Q: The target is an acyl carrier protein from Azospirillaceae.

Target sequence: MTAHEPIPDMDTLLGDVSRHFETPHDLVASDQLNREEKILLLRHWDHDLQLMMVASEENMTTGLPASTADQLTAVKAALSALGDVAEPSGPAKVG

Starting binder: SMVSMIKSILRIYVEIYGEEGLKELIKFLRNVLIEAIKEGRRDFDTEIAFETYREAIKLLRELEQ

A model of the two together, with the target as the first chain:
């Protein structure tokens, strides 16, 4: 009895996350990852997508994949659904 | 840049501890990040650990080619 489909370990997934999950929603739906692992993977996916968008703008590369903006939107939605914290340095503001 | 500094440090780290040391560092950083996420903490130390973890995995892939 096979308990689950094999997926690469966390470190391997980070190098190729979009190859193992077609959409961020599929990653969120995975039974083989816990919430924290999903968040870490999605943060990497988000970071990579942002780097692609910055590199495209700097190099005037017209080859930016058509789905890049859609993927970024989906990644950010997935992070929000999992309850990931934004980058606060602390309480928003006191003074 | 912070990423450039991290890359330099990781290359020295690998020179001292080898590929196996790099794998241990990656596991350590993963645990640090997982604990921070569990605590709902995302501060400067977490950002550094995140970038180091990313760069360490990239370097490991280069070494295993």
């Amino acid at each position: 009895m096979t308990a689950h489909e094999p997926i690469p370990d966390m470190d391997t997934l980070l190098g190729d996350v979009s190859r193992h999950f077609e959409t961020p929603h599929d990653l969120v739906a995975s039974d083989q990852l816990n919430r924290e692992e999903k968040i870490l993977l999605l943060r990497h996916w988000d970071h990579d997508l942002q780097l692609m968008m910055v590199a495209s703008e700097e190099n005037m590369t017209t080859g930016l994949p058509a789905s890049t903006a859609d993927q970024l939107t989906a990644v950010k939605a997935a992070l929000s659904a999992l309850g990931d914290v934004a980058e606060p340095s602390g309480p928003a503001k006191v003074g | 840049s912070m990423v450039s500094m991290i890359k330099s440090i990781l290359r020295i780290y690998v020179e001292i501890y080898g590929e196996e040391g790099l794998k241990e560092l990656i596991k350590f950083l993963r645990n640090v990040l997982i604990e921070a996420i569990k605590e709902g903490r995302r501060d400067f130390d977490t950002e550094i650990a995140f970038e180091t973890y990313r760069e360490a995995i990239k370097l490991l892939r280069e070494l295993e080619q």

A: All structures and binding changes here are computational predictions, unconfirmed by measurement.

Q: Keep, cut or indifferent: binder glutamate 51 to glutamine with isoleucine 57 to methionine?

A: Cut; predicted binding worsens. Both sit in helix 3. Gln51 retains a hydrogen bond to target His47 but stops packing against it, while Met57 meets target Asp11 and Leu14 as isoleucine did. Elsewhere, binder Tyr53 loses its hydrogen bond to Asp11, suggesting a loosened fit.

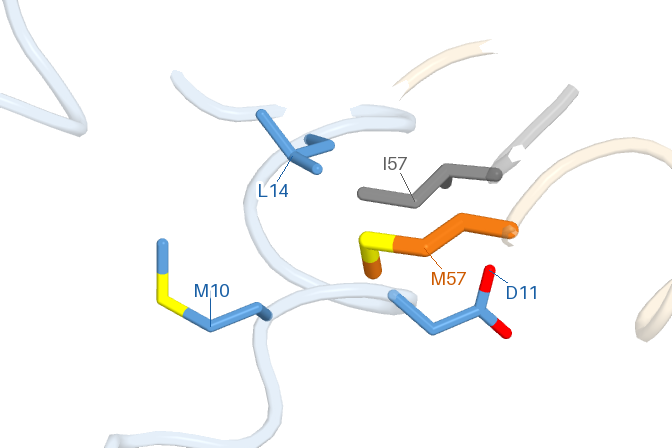
Isoleucine 57 to methionine beside Met10, Asp11 and Leu14, with the old side chain gray, the new orange and target residues blue. Throughout, dashed lines are the polar contacts of just the one model drawn; the text follows the consensus of the predictions, so the two can differ.

Q: Does isoleucine 37 to asparagine with isoleucine 57 to leucine improve recognition?

A: No, predicted recognition worsens sharply, with no reliable placement of the binder. Ile37, in helix 2, lies against target Glu36, Ile39, Leu40 and Arg43. Polar asparagine probably suits that partly greasy patch poorly, though Leu57 may contribute.

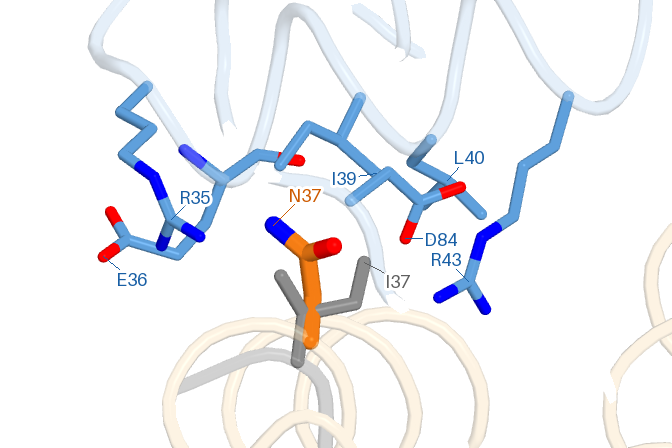
Isoleucine 37 to asparagine, overlaid on the earlier pose, near target Glu36, Ile39, Leu40 and Arg43.

Q: Is phenylalanine 50 to arginine with isoleucine 57 to arginine an improvement on the working design?

A: No, a large predicted step backward, leaving the pose uncertain. Phe50, in helix 3, rests on target Leu40, Arg43, His44 and His47. Two nonpolar contacts give way to positive charges, one plausibly repelled by Arg43.

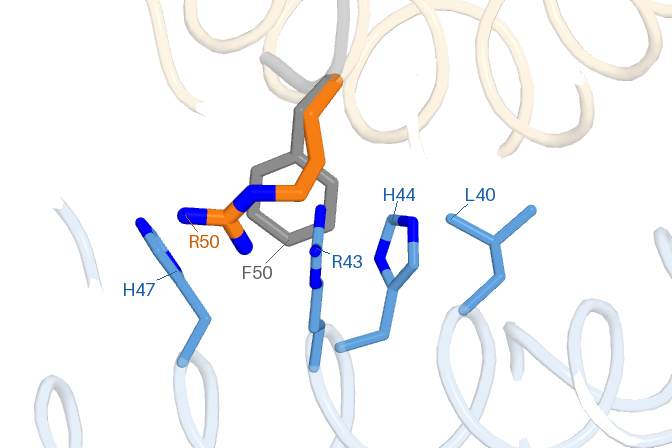
Phenylalanine 50 to arginine, overlaid on the earlier pose, near target Leu40, Arg43, His44 and His47.

Q: What is the call on phenylalanine 50 to isoleucine with tyrosine 53 to phenylalanine?

A: Cut; modelled binding is far worse, without a dependable pose. Isoleucine lacks Phe50's broad ring. One turn along, Tyr53 lies on target Leu14 and Leu40, and phenylalanine removes the hydroxyl it offers Asp11. Either loss could matter.

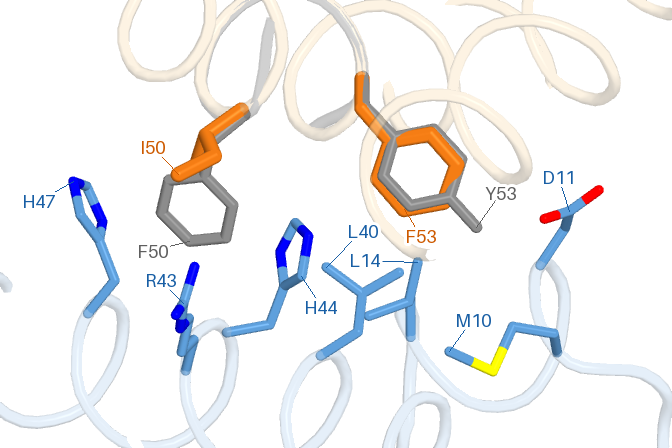
Phenylalanine 50 to isoleucine and tyrosine 53 to phenylalanine, overlaid on the earlier pose, near target Asp11, Leu14, Leu40 and His47.

Q: Is the target better recognized with leucine 33 to lysine and isoleucine 57 to phenylalanine?

A: No, computed recognition falls steeply, and no convincing complex emerges. Leu33, in helix 2, touches target Leu40, an unlikely partner for charged lysine. Phenylalanine may also crowd target Asp11 and Leu14.

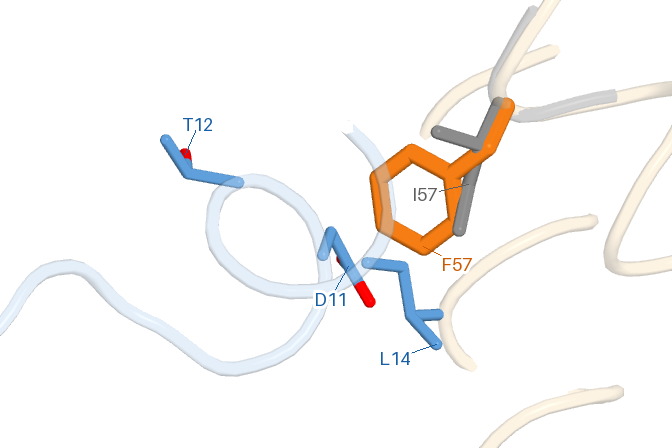
Isoleucine 57 to phenylalanine, overlaid on the earlier pose, near target Asp11, Thr12 and Leu14.

Q: Does lysine 38 to arginine with tyrosine 53 to arginine beat the working design?

A: No, it is predicted to be far behind, its docking unresolved. The helix 2 swap conserves the positive charge beside target Glu36. Arg53 seems the harsher change, bringing charge to where a ring met the target's leucines, but it is not tested alone.

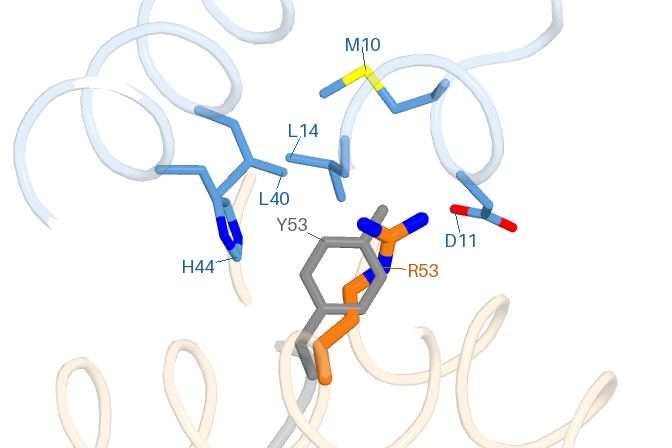
Tyrosine 53 to arginine, overlaid on the earlier pose, near target Asp11, Leu14 and Leu40.

Q: Keep or cut arginine 30 to isoleucine with isoleucine 34 to arginine?

A: Cut; expected binding drops heavily, with no trustworthy pose. In helix 2, Arg30 leans on target Met10, and Ile34 on target Glu36 and Glu37. Those acids might seem to invite arginine, but charge matching evidently cannot carry this pair.

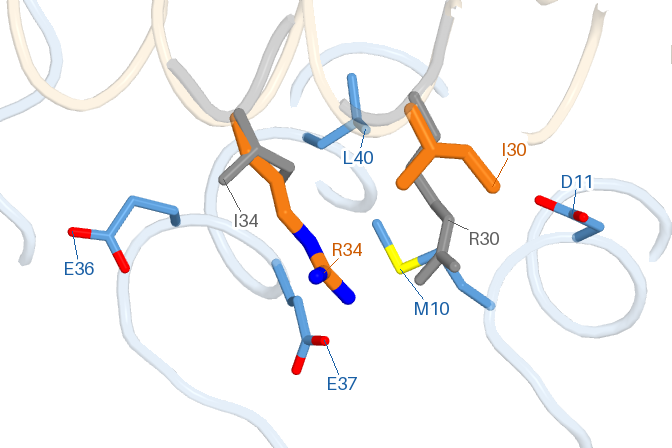
Arginine 30 to isoleucine and isoleucine 34 to arginine, overlaid on the earlier pose, near target Met10, Glu36 and Glu37.

Q: Does leucine 33 to arginine with tyrosine 53 to isoleucine help recognition?

A: No, predicted recognition is much poorer, and the binder finds no clear seat. Both original residues touch target Leu40. As with lysine, a charge at 33 may spoil that nonpolar contact, though Tyr53's ring and hydroxyl disappear too.

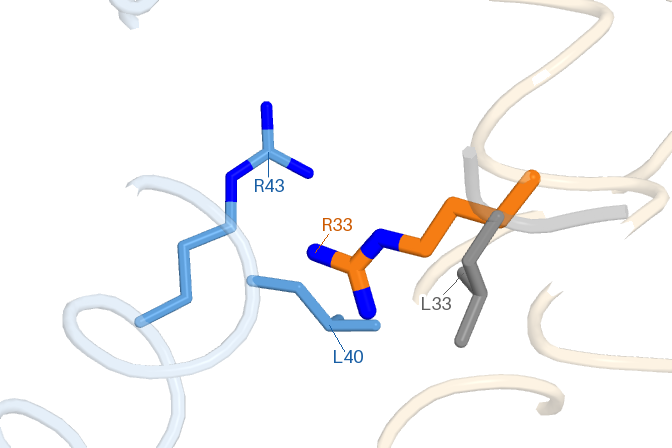
Leucine 33 to arginine, overlaid on the earlier pose, near target Leu40 and Arg43.

Q: Is arginine 61 to lysine with glutamate 62 to isoleucine a step forward?

A: No, the prediction is roughly equal, so the working design stays. Near the end of helix 3, Arg61 hydrogen-bonds to the backbone of target Gly15, which lysine only grazes. Neither residue at 62 steadily touches the target. Binder Arg42 also loses its bond to target Val85's backbone, so both bonds appear dispensable here.

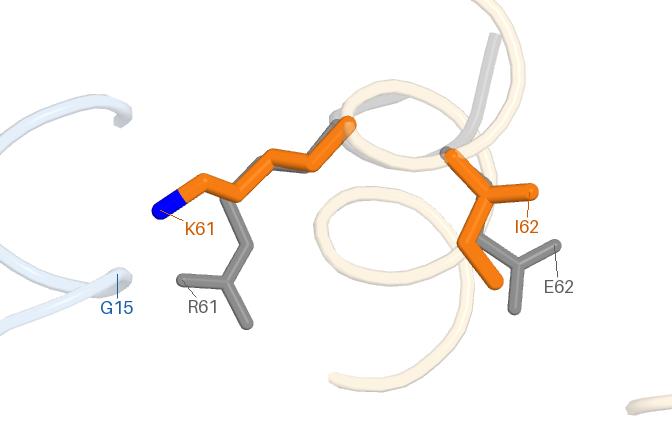
Arginine 61 to lysine and glutamate 62 to isoleucine, with target Gly15.

Q: Your call on glutamate 51 to leucine with tyrosine 53 to leucine?

A: Keep; predicted binding improves, and this becomes the working design. The hydrogen bonds to target His47 and Asp11 go, Leu51 merely brushes His47, and Leu53 scarcely reaches target Leu14. Binder Ile34, however, gains contact with target Leu40. Helix-friendly leucines might let the binder settle better, but the contacts alone don't explain the gain.

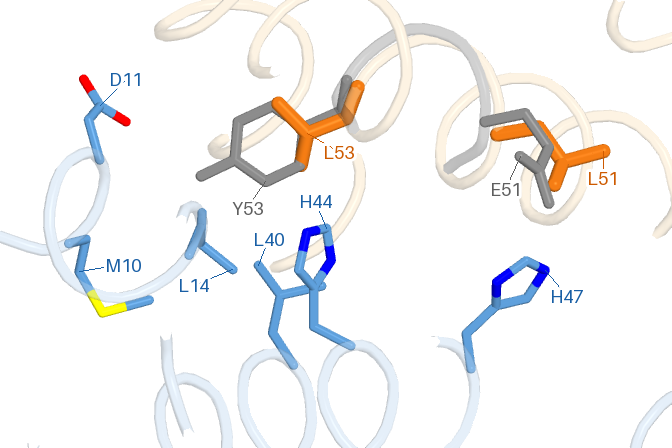
Glutamate 51 to leucine and tyrosine 53 to leucine near target Asp11, Leu14, Leu40 and His47.

Q: Does leucine 53 to tyrosine with arginine 61 to lysine improve recognition?

A: No, modelled recognition worsens. Tyr53 regains its bond to target Asp11 and packing on Leu14, while Lys61 gives up the Gly15 bond. Since Lys61 appeared in a neutral variant earlier, tyrosine is the likelier cause, despite its extra contacts.

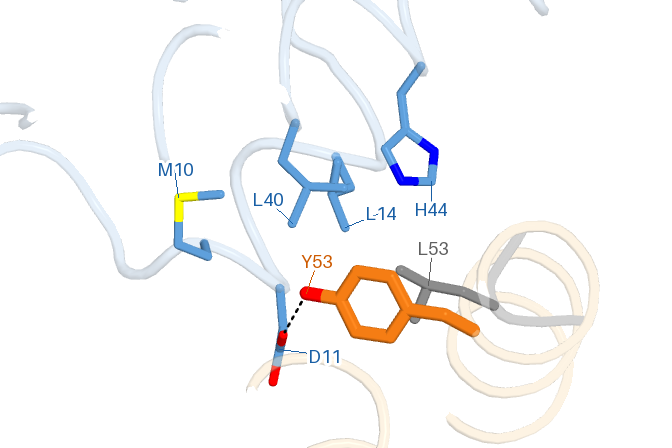
Leucine 53 to tyrosine near target Asp11, Leu14 and Leu40.

Q: Does phenylalanine 50 to threonine with arginine 54 to histidine outdo the working design?

A: No, it is a major predicted setback, with no credible pose. Arg54, in helix 3, hydrogen-bonds to target His44 and His47 and forms a salt bridge with Asp48. Shorter, mostly neutral histidine probably cannot do all that, and threonine covers much less surface than Phe50.

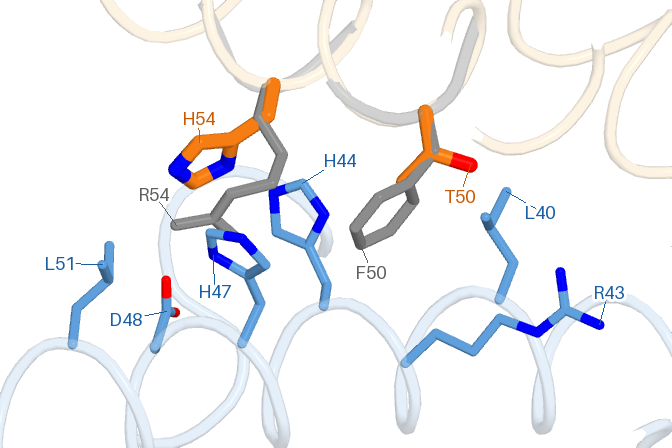
Phenylalanine 50 to threonine and arginine 54 to histidine, overlaid on the earlier pose, near target His44, His47 and Asp48.

Q: Keep, cut or indifferent: glutamate 15 to lysine with isoleucine 34 to leucine?

A: Keep; computed binding improves, and both mutations join the working design. Position 15, in helix 1, makes no steady target contact before or after. Leu34 meets the same target Glu36, Glu37 and Leu40 as isoleucine. A snugger shape or a more positive binder facing an acidic target could help, but the contacts don't say which.

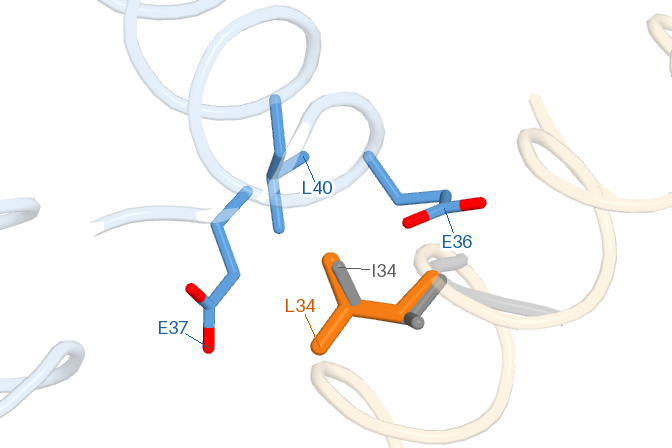
Isoleucine 34 to leucine near target Glu36, Glu37 and Leu40.

Q: Does recognition benefit from arginine 42 to histidine with phenylalanine 50 to glutamine?

A: No, it is predicted to suffer greatly. Arg42, in the loop between helices 2 and 3, lies along target Val85 through Pro88 and forms a salt bridge with Asp84. Histidine covers less of that loop and makes only a hydrogen bond to Asp84. Gln50 bonds to target Arg43's backbone but leaves Leu40 and His44. The new hydrogen bonds apparently cannot repay the lost packing and charge pairing.

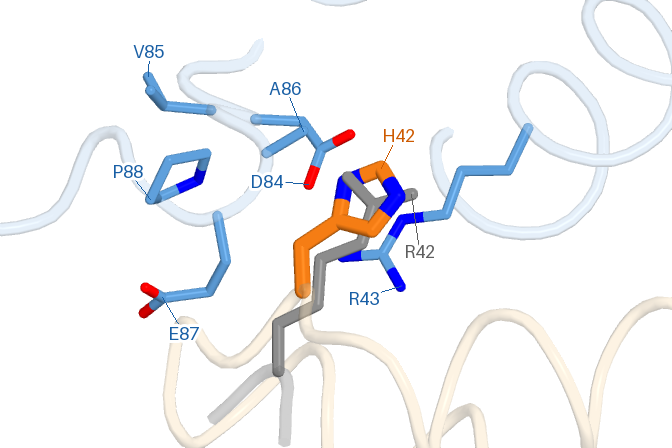
Arginine 42 to histidine near target Arg43, Asp84, Val85, Glu87 and Pro88.

Q: Is arginine 30 to tyrosine with leucine 34 to proline an advance?

A: No, the prediction is far worse and gives no settled pose. Arg30 now lies on target Met10 and Leu14 and forms a salt bridge with Asp11, which tyrosine cannot reproduce. Proline lacks a backbone amide hydrogen and may distort helix 2.

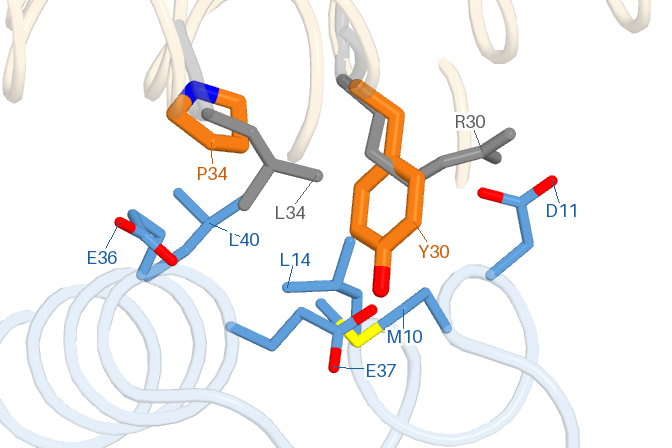
Arginine 30 to tyrosine and leucine 34 to proline, overlaid on the earlier pose, near target Asp11, Leu14, Glu36 and Leu40.

Q: And the call on leucine 34 to phenylalanine with leucine 51 to serine?

A: Cut; expected binding is much weaker, and the placement is unclear. The ring may be too bulky against target Glu36, Glu37 and Leu40. Leu51 hardly touches the target, but serine could weaken helix 3.

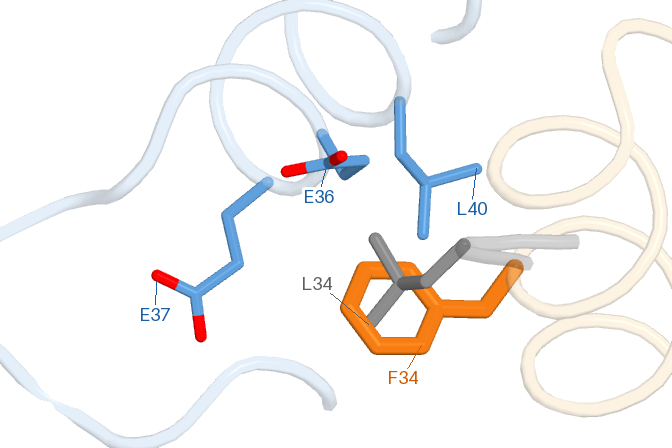
Leucine 34 to phenylalanine near target Glu36, Glu37 and Leu40.

Q: Which design comes out best?

A: The one combining glutamate 15 to lysine, isoleucine 34 to leucine, glutamate 51 to leucine and tyrosine 53 to leucine. It is predicted to bind far better than the start, with a confidently modelled interface.

Final binder: SMVSMIKSILRIYVKIYGEEGLKELIKFLRNVLLEAIKEGRRDFDTEIAFLTLREAIKLLRELEQ

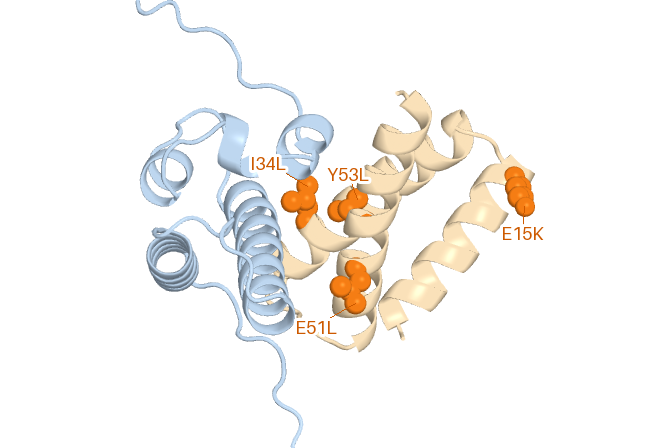
The final complex, with the target pale blue, the binder pale orange and side chains differing from the start as orange spheres.

Q: What does this target want from a binder?

A: The predictions favor a nonpolar core around target Leu40, supplied by binder Leu33, Leu34, Ile37 and the ring of Phe50, with Ile57 against target Leu14. Around it, they favor long, positive side chains reaching the target's aspartates: Arg30 to Asp11, Arg42 to Asp84 and Arg54 to Asp48. Leucines at 51 and 53 do better together than the original hydrogen-bonding pair, and 61 and 62 appear more forgiving.

They disfavor charged or polar residues in the core, replacing Phe50 or those three arginines, and proline or an aromatic ring at 34. Every variant carries two mutations, so these preferences for individual positions remain inferences.